The target is a DinB superfamily protein from Nakamurella panacisegetis.

Target sequence: MPDPDDKDWTWVLDRPCPECGFTTSAVDRHRIADRLLAATPRWRTALSAADAATRPAPTIWSIVEYGCHTRDVHTTFGRRGRLIQEQQDPVFANWNQDETALEKRYWEADPADVAREIEREAVSAAGVFSGLSDAQWARVGRRSNGSVFTMETLGLYYLHDIEHHLHDVER

Starting nanobody binder, numbered sequentially along the chain: QVQLVETGGGLVQPGGSLRLSCTASGFTFPIDMATWYRQAPGKQRELVAVIFGPDGSTNYTDSVRGRFTISRDNTKNMVYLQMNSLKPEDTAVYYCNVGARGSWGQGTQVTVSS

Here is the predicted structure of the unmutated complex.
Amino acid sequence: MPDPDDKDWTWVLDRPCPECGFTTSAVDRHRIADRLLAATPRWRTALSAADAATRPAPTIWSIVEYGCHTRDVHTTFGRRGRLIQEQQDPVFANWNQDETALEKRYWEADPADVAREIEREAVSAAGVFSGLSDAQWARVGRRSNGSVFTMETLGLYYLHDIEHHLHDVER
Amino acid sequence: QVQLVETGGGLVQPGGSLRLSCTASGFTFPIDMATWYRQAPGKQRELVAVIFGPDGSTNYTDSVRGRFTISRDNTKNMVYLQMNSLKPEDTAVYYCNVGARGSWGQGTQVTVSS
């Protein structure tokens, strides 16, 4: 089991990610859906590796564990995006990613199943971020820890998570 | 550079069918992914359908599920959208995309009107 990771990545909304180079000012919000979908074949490729289920070290997740995380990021942020569109200024719970990994037993997942699950969840979530008007992008929601997002900053934060872990696994 | 040409649009009555085609050039097939988007007057471009490679799994937005079918022919560098049971709300310019390319073609107009 890797050690818990409770980093708050919201700082990426303000400056480039030093690890993967993600830069919010370079992202066209109307392309967020397309970029979420485009990461999906890259995950299929990564998950096809012979060692996809093997951790490189005891504290570092395997490709399949990061794949499960990616699937659940799509599910979580799709849900949050829907809440922002459906409710006025909704509050959504902070997500404990390490608890989810333990509860769902990420290390036992089959890489081919995970690749298909990522495809399904990515399309559902990308649909939430497509076709949005200016007013829809400006709608707000907040995480229970006090972080405030617009639909746009939520999408940027989400896209960074998806693309960042590809940088880690495609080595 | 990727170039995309959409064809097959037209004027059709509600309940009718059209088959859209997309020719893609400027990259090596097979492609990992192809999509169709549409843009109605005064609205933003929205996702309609996606096909993933290599096994060709497909998915659709709810408003078109069961009526539209995306497919591809990698030997001809073609992507298709078969549209059945067309409704006035399907009226839009339809665009294809292949992979994560930023360029859009001119699109093809679909008008569903009685």
């Amino acid at each position: 089991m890797p050690d818990p990771d409770d980093k708050d990545w919201t700082w990426v909304l303000d400056r480039p990610c030093p690890e993967c180079g993600f830069t919010t000012s370079a992202v066209d919000r109307h392309r967020i859906a397309d970029r979420l979908l485009a990461a999906t074949p890259r995950w299929r490729t990564a998950l096809s590796a012979a060692d996809a289920a093997t951790r490189p070290a005891p504290t570092i997740w395997s490709i399949v564990e990061y794949g499960c995380h990616t699937r659940d990021v799509h599910t979580t942020f799709g849900r949050r995006g829907r809440l922002i569109q459906e409710q006025q200024d909704p509050v959504f719970a902070n997500w404990n990613q390490d608890e989810t990994a333990l509860e769902k037993r990420y290390w036992e997942a089959d890489p081919a199943d995970v690749a298909r699950e990522i495809e399904r969840e990515a399309v559902s979530a990308a649909g939430v971020f497509s076709g949005l008007s200016d007013a829809q992008w400006a709608r707000v929601g907040r995480r229970s820890n006090g972080s405030v997002f617009t639909m746009e900053t939520l999408g940027l934060y989400y896209l960074h998570d998806i693309e960042h872990h590809l940088h880690d696994v495609e080595r | 550079q990727v170039q995309l040409v959409e064809t097959g649009g037209g004027l059709v009555q509600p309940g009718g069918s059209l088959r859209l085609s997309c020719t893609a050039s400027g990259f090596t097939f097979p492609i990992d992914m192809a999509t169709w988007y549409r843009q109605a007057p005064g609205k933003q471009r929205e996702l309609v359908a996606v096909i993933f490679g290599p096994d060709g799994s497909t998915n659709y937005t709810d408003s078109v599920r069961g009526r539209f079918t995306i497919s591809r022919d990698n030997t001809k560098n073609m992507v298709y959208l078969q549209m059945n049971s067309l409704k006035p709300e399907d009226t839009a310019v339809y665009y294809c995309n292949v992979g994560a390319r930023g360029s859009w073609g001119q699109g093809t107009q679909v008008t569903v009107s009685s």

All structures and binding effects here come from computation, not measurement.

## F29S+A100G

Binder F29 has no steady target contact, while A100, in CDR3, rests against target A38. Does the F29S+A100G variant gain or lose affinity?

Result: It gains predicted affinity and becomes the current lead. The G100 backbone hydrogen-bonds to target R31, and binder V50 now meets target L37. Glycine's flexibility may help, though neither mutation is tested alone.

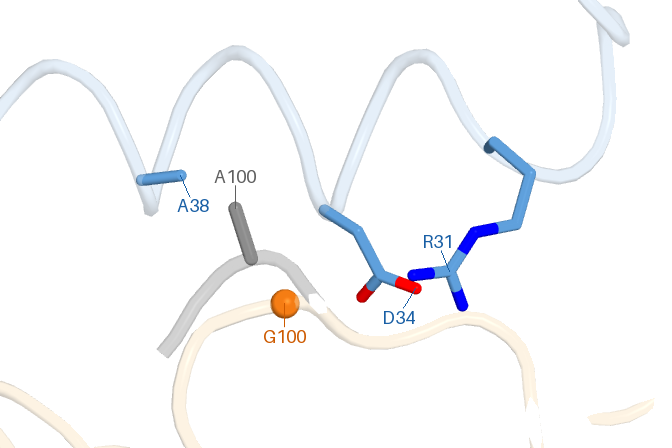
A100G near target R31, D34 and A38, with the old side chain gray, the new orange and target residues blue. Throughout, dashed lines are the polar contacts of just the one model drawn; the text goes by what most predictions agree on, which may be fewer bonds.

## F52K

Binder F52, in CDR2, nestles among target T40, P41, E119 and V123. What does F52K do to affinity?

Result: It sharply lowers predicted affinity, leaving no reliable binding pose. A flexible, charged lysine probably cannot replace a ring spanning this largely nonpolar patch.

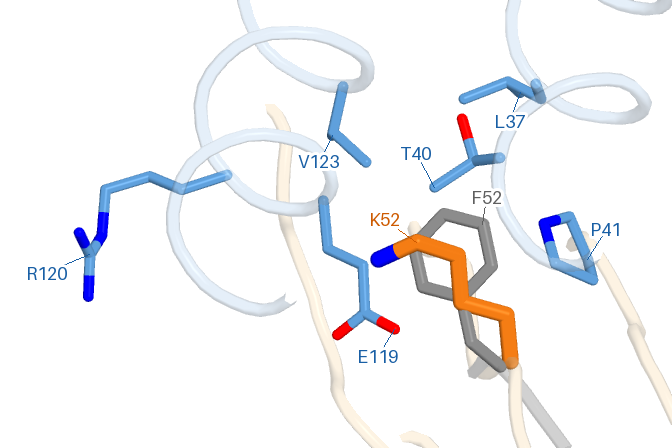
F52K overlaid on the earlier pose, near target T40, P41, E119 and V123.

## S57E

Binder S57, in CDR2, hydrogen-bonds to target E119. Does S57E give better affinity than the current lead has?

Result: No, poorer predicted affinity. E57 puts a negative charge beside target E119, likely trading a hydrogen bond for repulsion. Binder V50 also loses target L37.

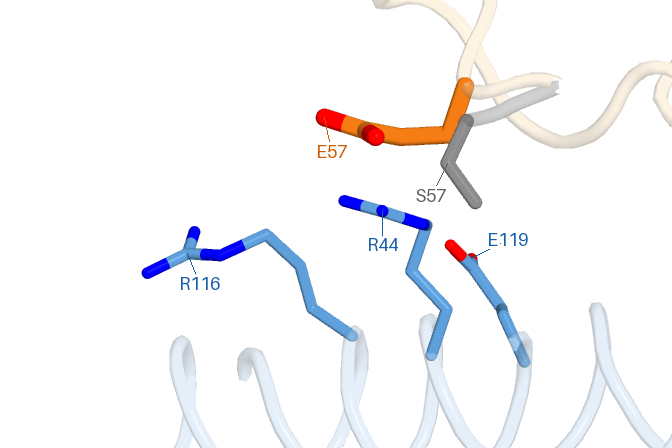
S57E near target R44, R116 and E119.

## F52Y+T58A+G102S

Binder F52 contacts target T40, P41, E119 and V123, T58 has no steady partner, and G102 grazes target R31. Any binding penalty from F52Y+T58A+G102S?

Result: Yes, a large predicted penalty. Y52 loses target V123, and binder V50 loses target L37, while contacts at the other mutated sites are unchanged. Tyrosine's hydroxyl may fit poorly, but its effect is not isolated.

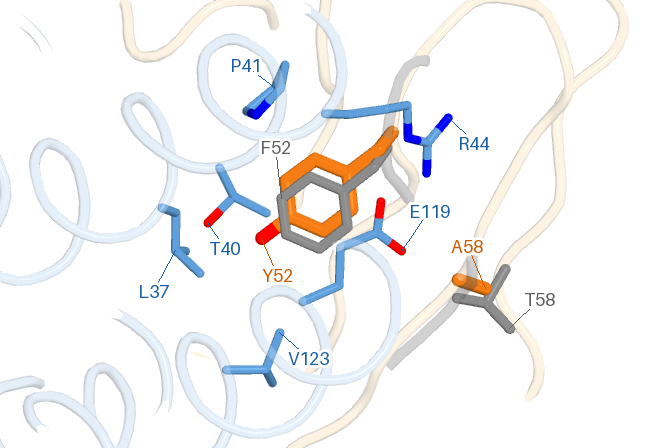
F52Y+T58A with target T40, P41, E119 and V123.

## S29Y+F52Y+G102S

Binder S29 has no steady contact, F52 bridges target P41 and V123, and G102 brushes target R31. Does S29Y+F52Y+G102S gain or lose affinity?

Result: It loses heavily in the prediction, with no dependable pose. F52Y+G102S has now fared badly with and without T58A, casting suspicion on that shared pair.

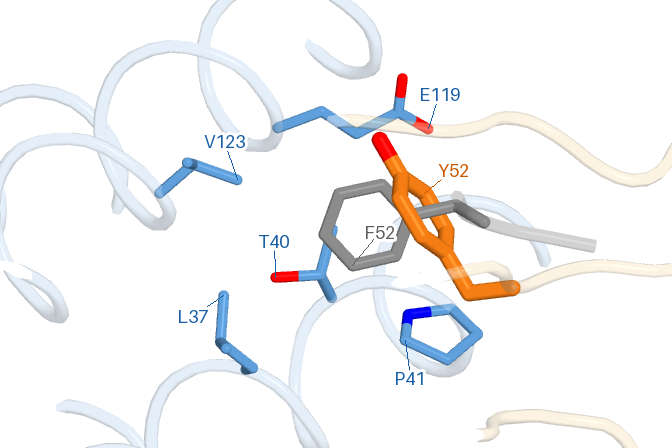
F52Y near target T40, P41, E119 and V123.

## S29F+G100S+G102N

Binder S29 lacks a steady partner, G100 bonds through its backbone to target R31, and G102 skims the same arginine. What does S29F+G100S+G102N do to affinity?

Result: It lowers predicted affinity. The pose shifts, with N102 against target H30 and S100 only grazing target R31. New contacts form elsewhere, but binder D32, M33 and Q44 lose target P41, A38 and G131, respectively. The CDR3 changes may favor a less suitable seating.

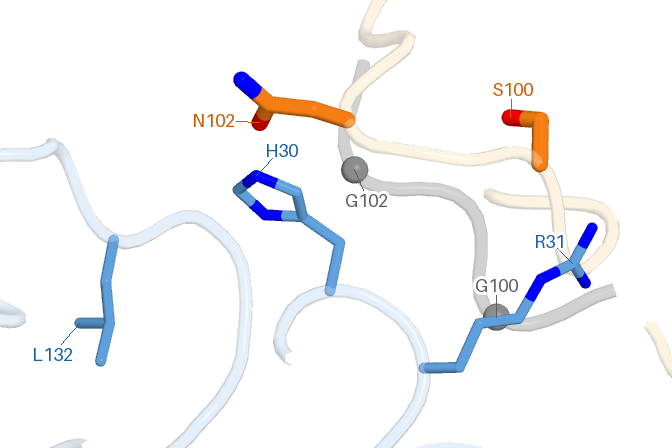
G100S+G102N near target H30, R31 and L132, with the old binder overlaid on the new pose.

## D32S

Binder D32, in CDR1, leans on target P41. Does D32S improve on the current lead's affinity?

Result: No, predicted affinity is poorer. S32 still touches target P41, so the contacts do not explain the loss.

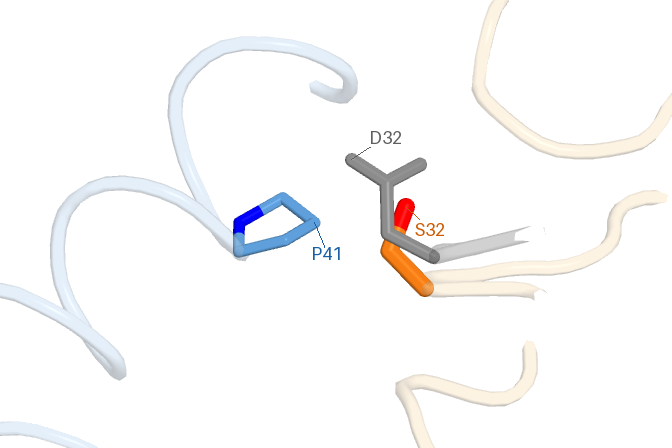
D32S beside target P41.

## G56D+N59W+G100D

Binder G56 grazes target R44, N59 lies against target V123, and G100 hydrogen-bonds to target R31. Any binding penalty from G56D+N59W+G100D?

Result: None predicted, and no bonus either, so the current lead stays. D56 has no steady contact, W59 keeps target V123, and D100 meets target A38. Binder G53 and P54 pick up target R44, while binder L47, V50 and F52 each lose some packing. The gains and losses may cancel.

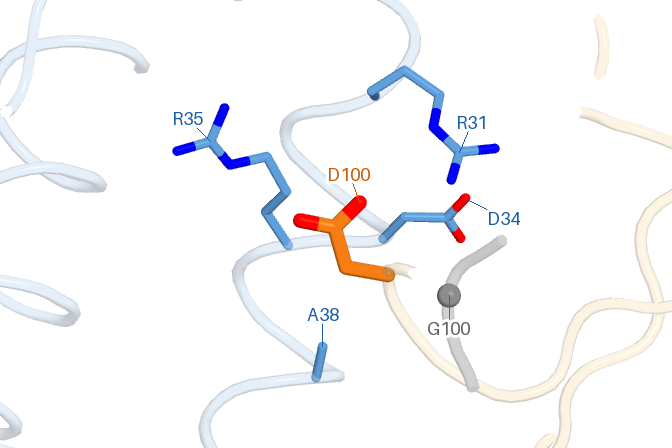
G100D near target R31, D34, R35 and A38.

## G100S

Binder G100 holds target R31 through a backbone hydrogen bond. Does G100S alone gain or lose affinity?

Result: Neither; predicted affinity is about the same, and glycine stays. S100 keeps the bond, which needs no particular side chain. This suggests that the S29F+G100S+G102N loss involves its other mutations.

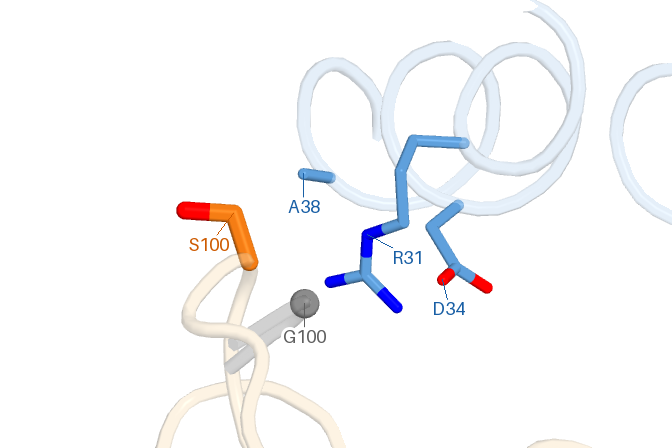
G100S near target R31, D34 and A38.

## M33Y

Binder M33, in CDR1, lies against L37 and A38 on a target helix. What does M33Y do to affinity?

Result: It raises predicted affinity, making this variant the current lead. Y33 keeps those partners and reaches target P41, probably because its broad ring covers more of the nonpolar helix face. Binder N59 also gains target R120, while binder Q44 loses target L132.

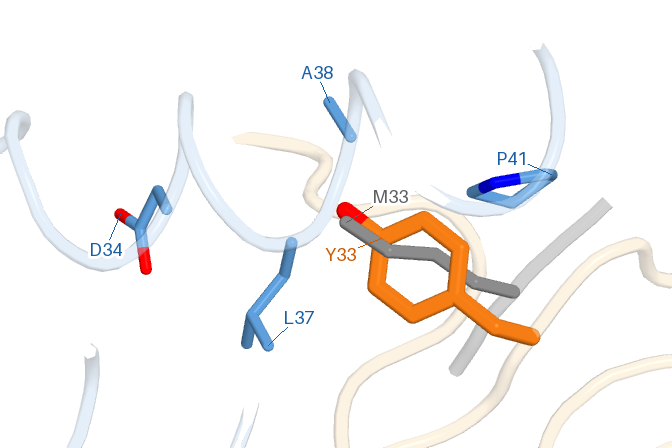
M33Y near target D34, L37, A38 and P41.

## F52N

The ring of binder F52 sits among target T40, P41, E119 and V123. Does F52N give better affinity than the current lead has?

Result: No, far poorer predicted affinity, and no convincing pose emerges. As with lysine, the likely problem is losing a large hydrophobic surface.

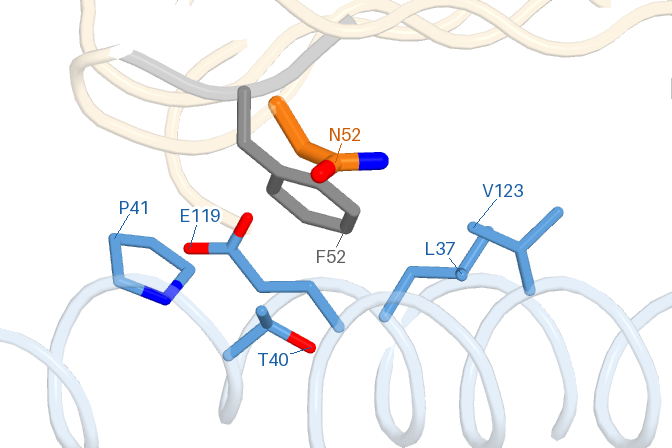
F52N near target T40, P41, E119 and V123.

## V50L+N59Y

Binder V50 touches target L37 and V123, while N59 touches target R120 and V123. Any binding penalty from V50L+N59Y?

Result: Yes, a large predicted penalty, and the binder cannot be placed reliably. Crowding around target V123 is plausible. An earlier variant accommodates tryptophan at binder position 59, so V50L or the combination is more suspect than bulk at 59 alone.

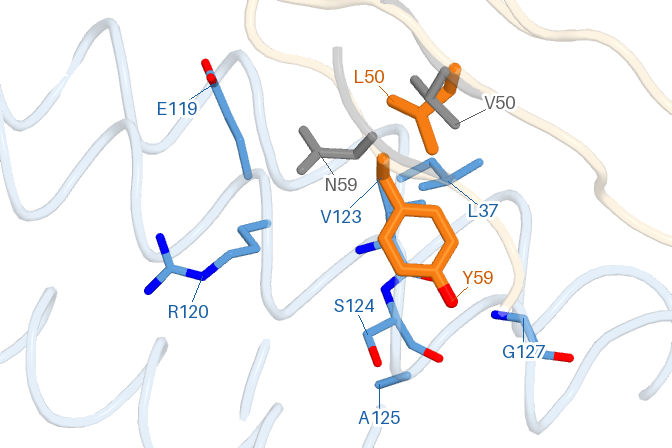
V50L+N59Y overlaid on the earlier pose, near target L37, R120 and V123.

## D32L+S57N

Binder D32 contacts target P41, and S57 hydrogen-bonds to target E119 through both backbone and side chain. Does D32L+S57N gain or lose affinity?

Result: It loses a great deal of predicted affinity, with no trustworthy pose. Both positions have already proved sensitive individually, so either mutation could be responsible.

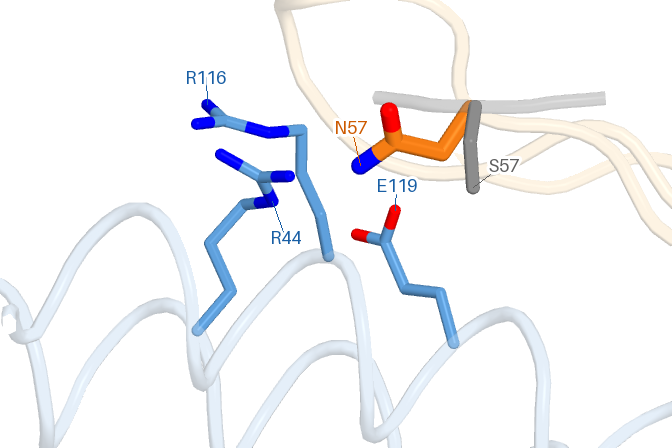
S57N overlaid on the earlier pose, near target R44, R116 and E119.

## Y33W+S57G

Binder Y33 covers target L37, A38 and P41, while S57 bonds to target E119. What does Y33W+S57G do to affinity?

Result: It lowers predicted affinity. W33 touches target D34, L37 and A38, but both it and binder D32 lose target P41. G57 keeps only the backbone bond to target E119. The larger ring, the missing serine hydroxyl or both may be to blame.

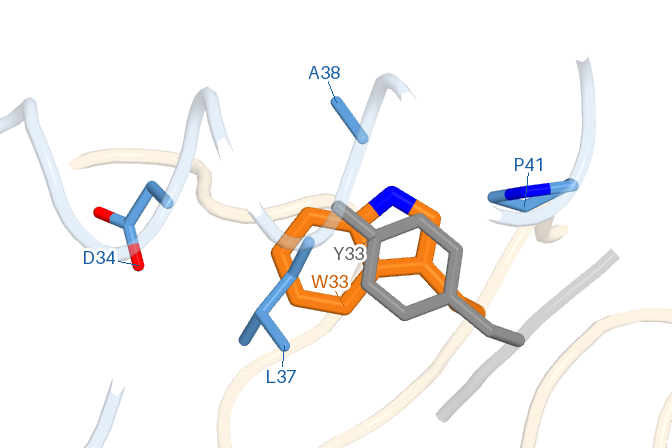
Y33W near target D34, L37, A38 and P41.

## Y33R+G56V+S57L

Binder Y33 lies across target L37, A38 and P41, G56 brushes target R44 and E119, and S57 bonds to that glutamate. Does Y33R+G56V+S57L beat the current lead's affinity?

Result: No, predicted affinity is far poorer, and the pose is uncertain. Charge on a nonpolar patch, a stiffer loop and a lost hydrogen bond could each contribute.

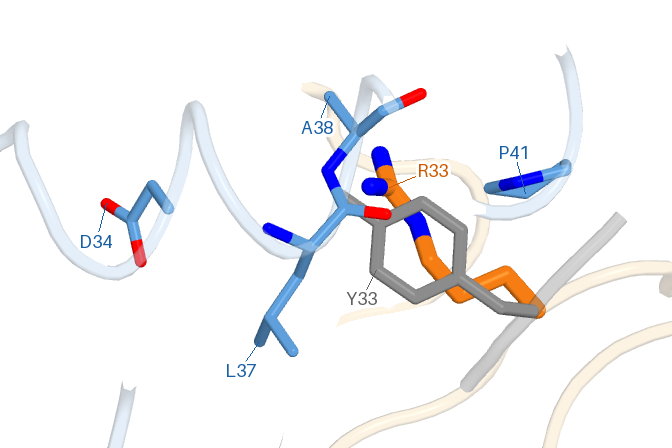
Y33R overlaid on the earlier pose, near target D34, L37, A38 and P41.

## T58A+G99N+G102D

Binder T58, in CDR2, and G99 and G102, in CDR3, have no steady target contacts in the current lead. Any binding penalty from T58A+G99N+G102D?

Result: None; it's a predicted bonus, and this variant becomes the current lead. The new residues make no steady contacts either. However, binder N59 gains packing against target E119 and a hydrogen bond to the target R120 backbone, and binder T61 meets target G127. Binder G100 loses its bond to target R31. The benefit may come indirectly through loop shape, and no single mutation can take the credit.

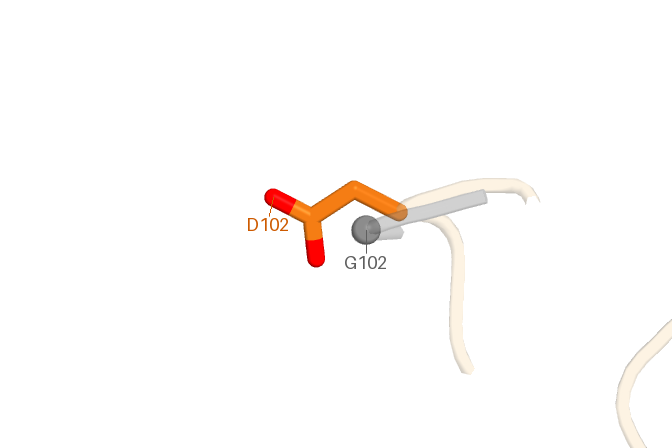
G102D, with no target residue close enough to draw.

## D55E

Binder D55, in CDR2, has no steady partner in the current lead. Does D55E gain or lose affinity?

Result: Neither; predicted affinity holds about steady, and aspartate stays. The longer E55 just brushes target R44, probably too lightly to matter. Binder S57 gains a backbone bond to target E119, while binder N59 gives up its newly acquired contacts.

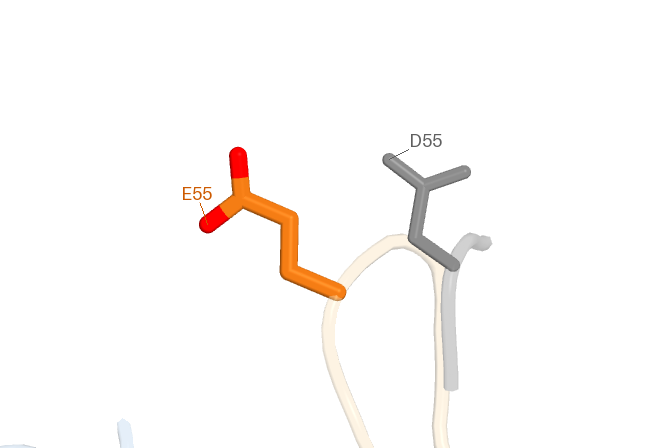
D55E, with no target residue close enough to draw.

## What this target wants

The best design overall carries F29S+M33Y+T58A+G99N+A100G+G102D and is predicted to bind far better than the starting nanobody.

Final sequence: QVQLVETGGGLVQPGGSLRLSCTASGFTSPIDYATWYRQAPGKQRELVAVIFGPDGSANYTDSVRGRFTISRDNTKNMVYLQMNSLKPEDTAVYYCNVNGRDSWGQGTQVTVSS

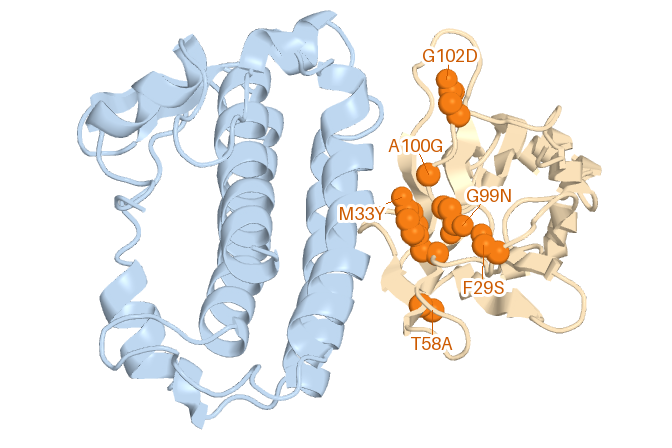
The final complex, with the target pale blue, the binder pale orange and side chains that differ from the start as orange spheres.

The predictions favor a snug hydrophobic center on the target's helices. That means tyrosine at binder position 33 over target L37, A38 and P41, phenylalanine at 52 among target T40, P41, E119 and V123, and probably a compact valine at 50 against target L37 and V123.

Around that center, they favor keeping binder D32 beside target P41 and a small hydrogen-bond donor, S57, beside target E119. Binder N59 adds packing and a bond to the target R120 backbone. The framework also contributes in the final model: binder Y37 bonds to target D34, binder D62 pairs with target R82 and S124, and binder Q44, L47 and T61 supply further packing. Binder positions 55 and 100 tolerate modest changes, and mutations outside direct contact can help in combination.

The predictions argue against polar or charged replacements for binder F52, a negative charge facing target E119, and serine at binder position 32. They also disfavor variants carrying F52Y, V50L, Y33W or Y33R, although those mutations appear only alongside others.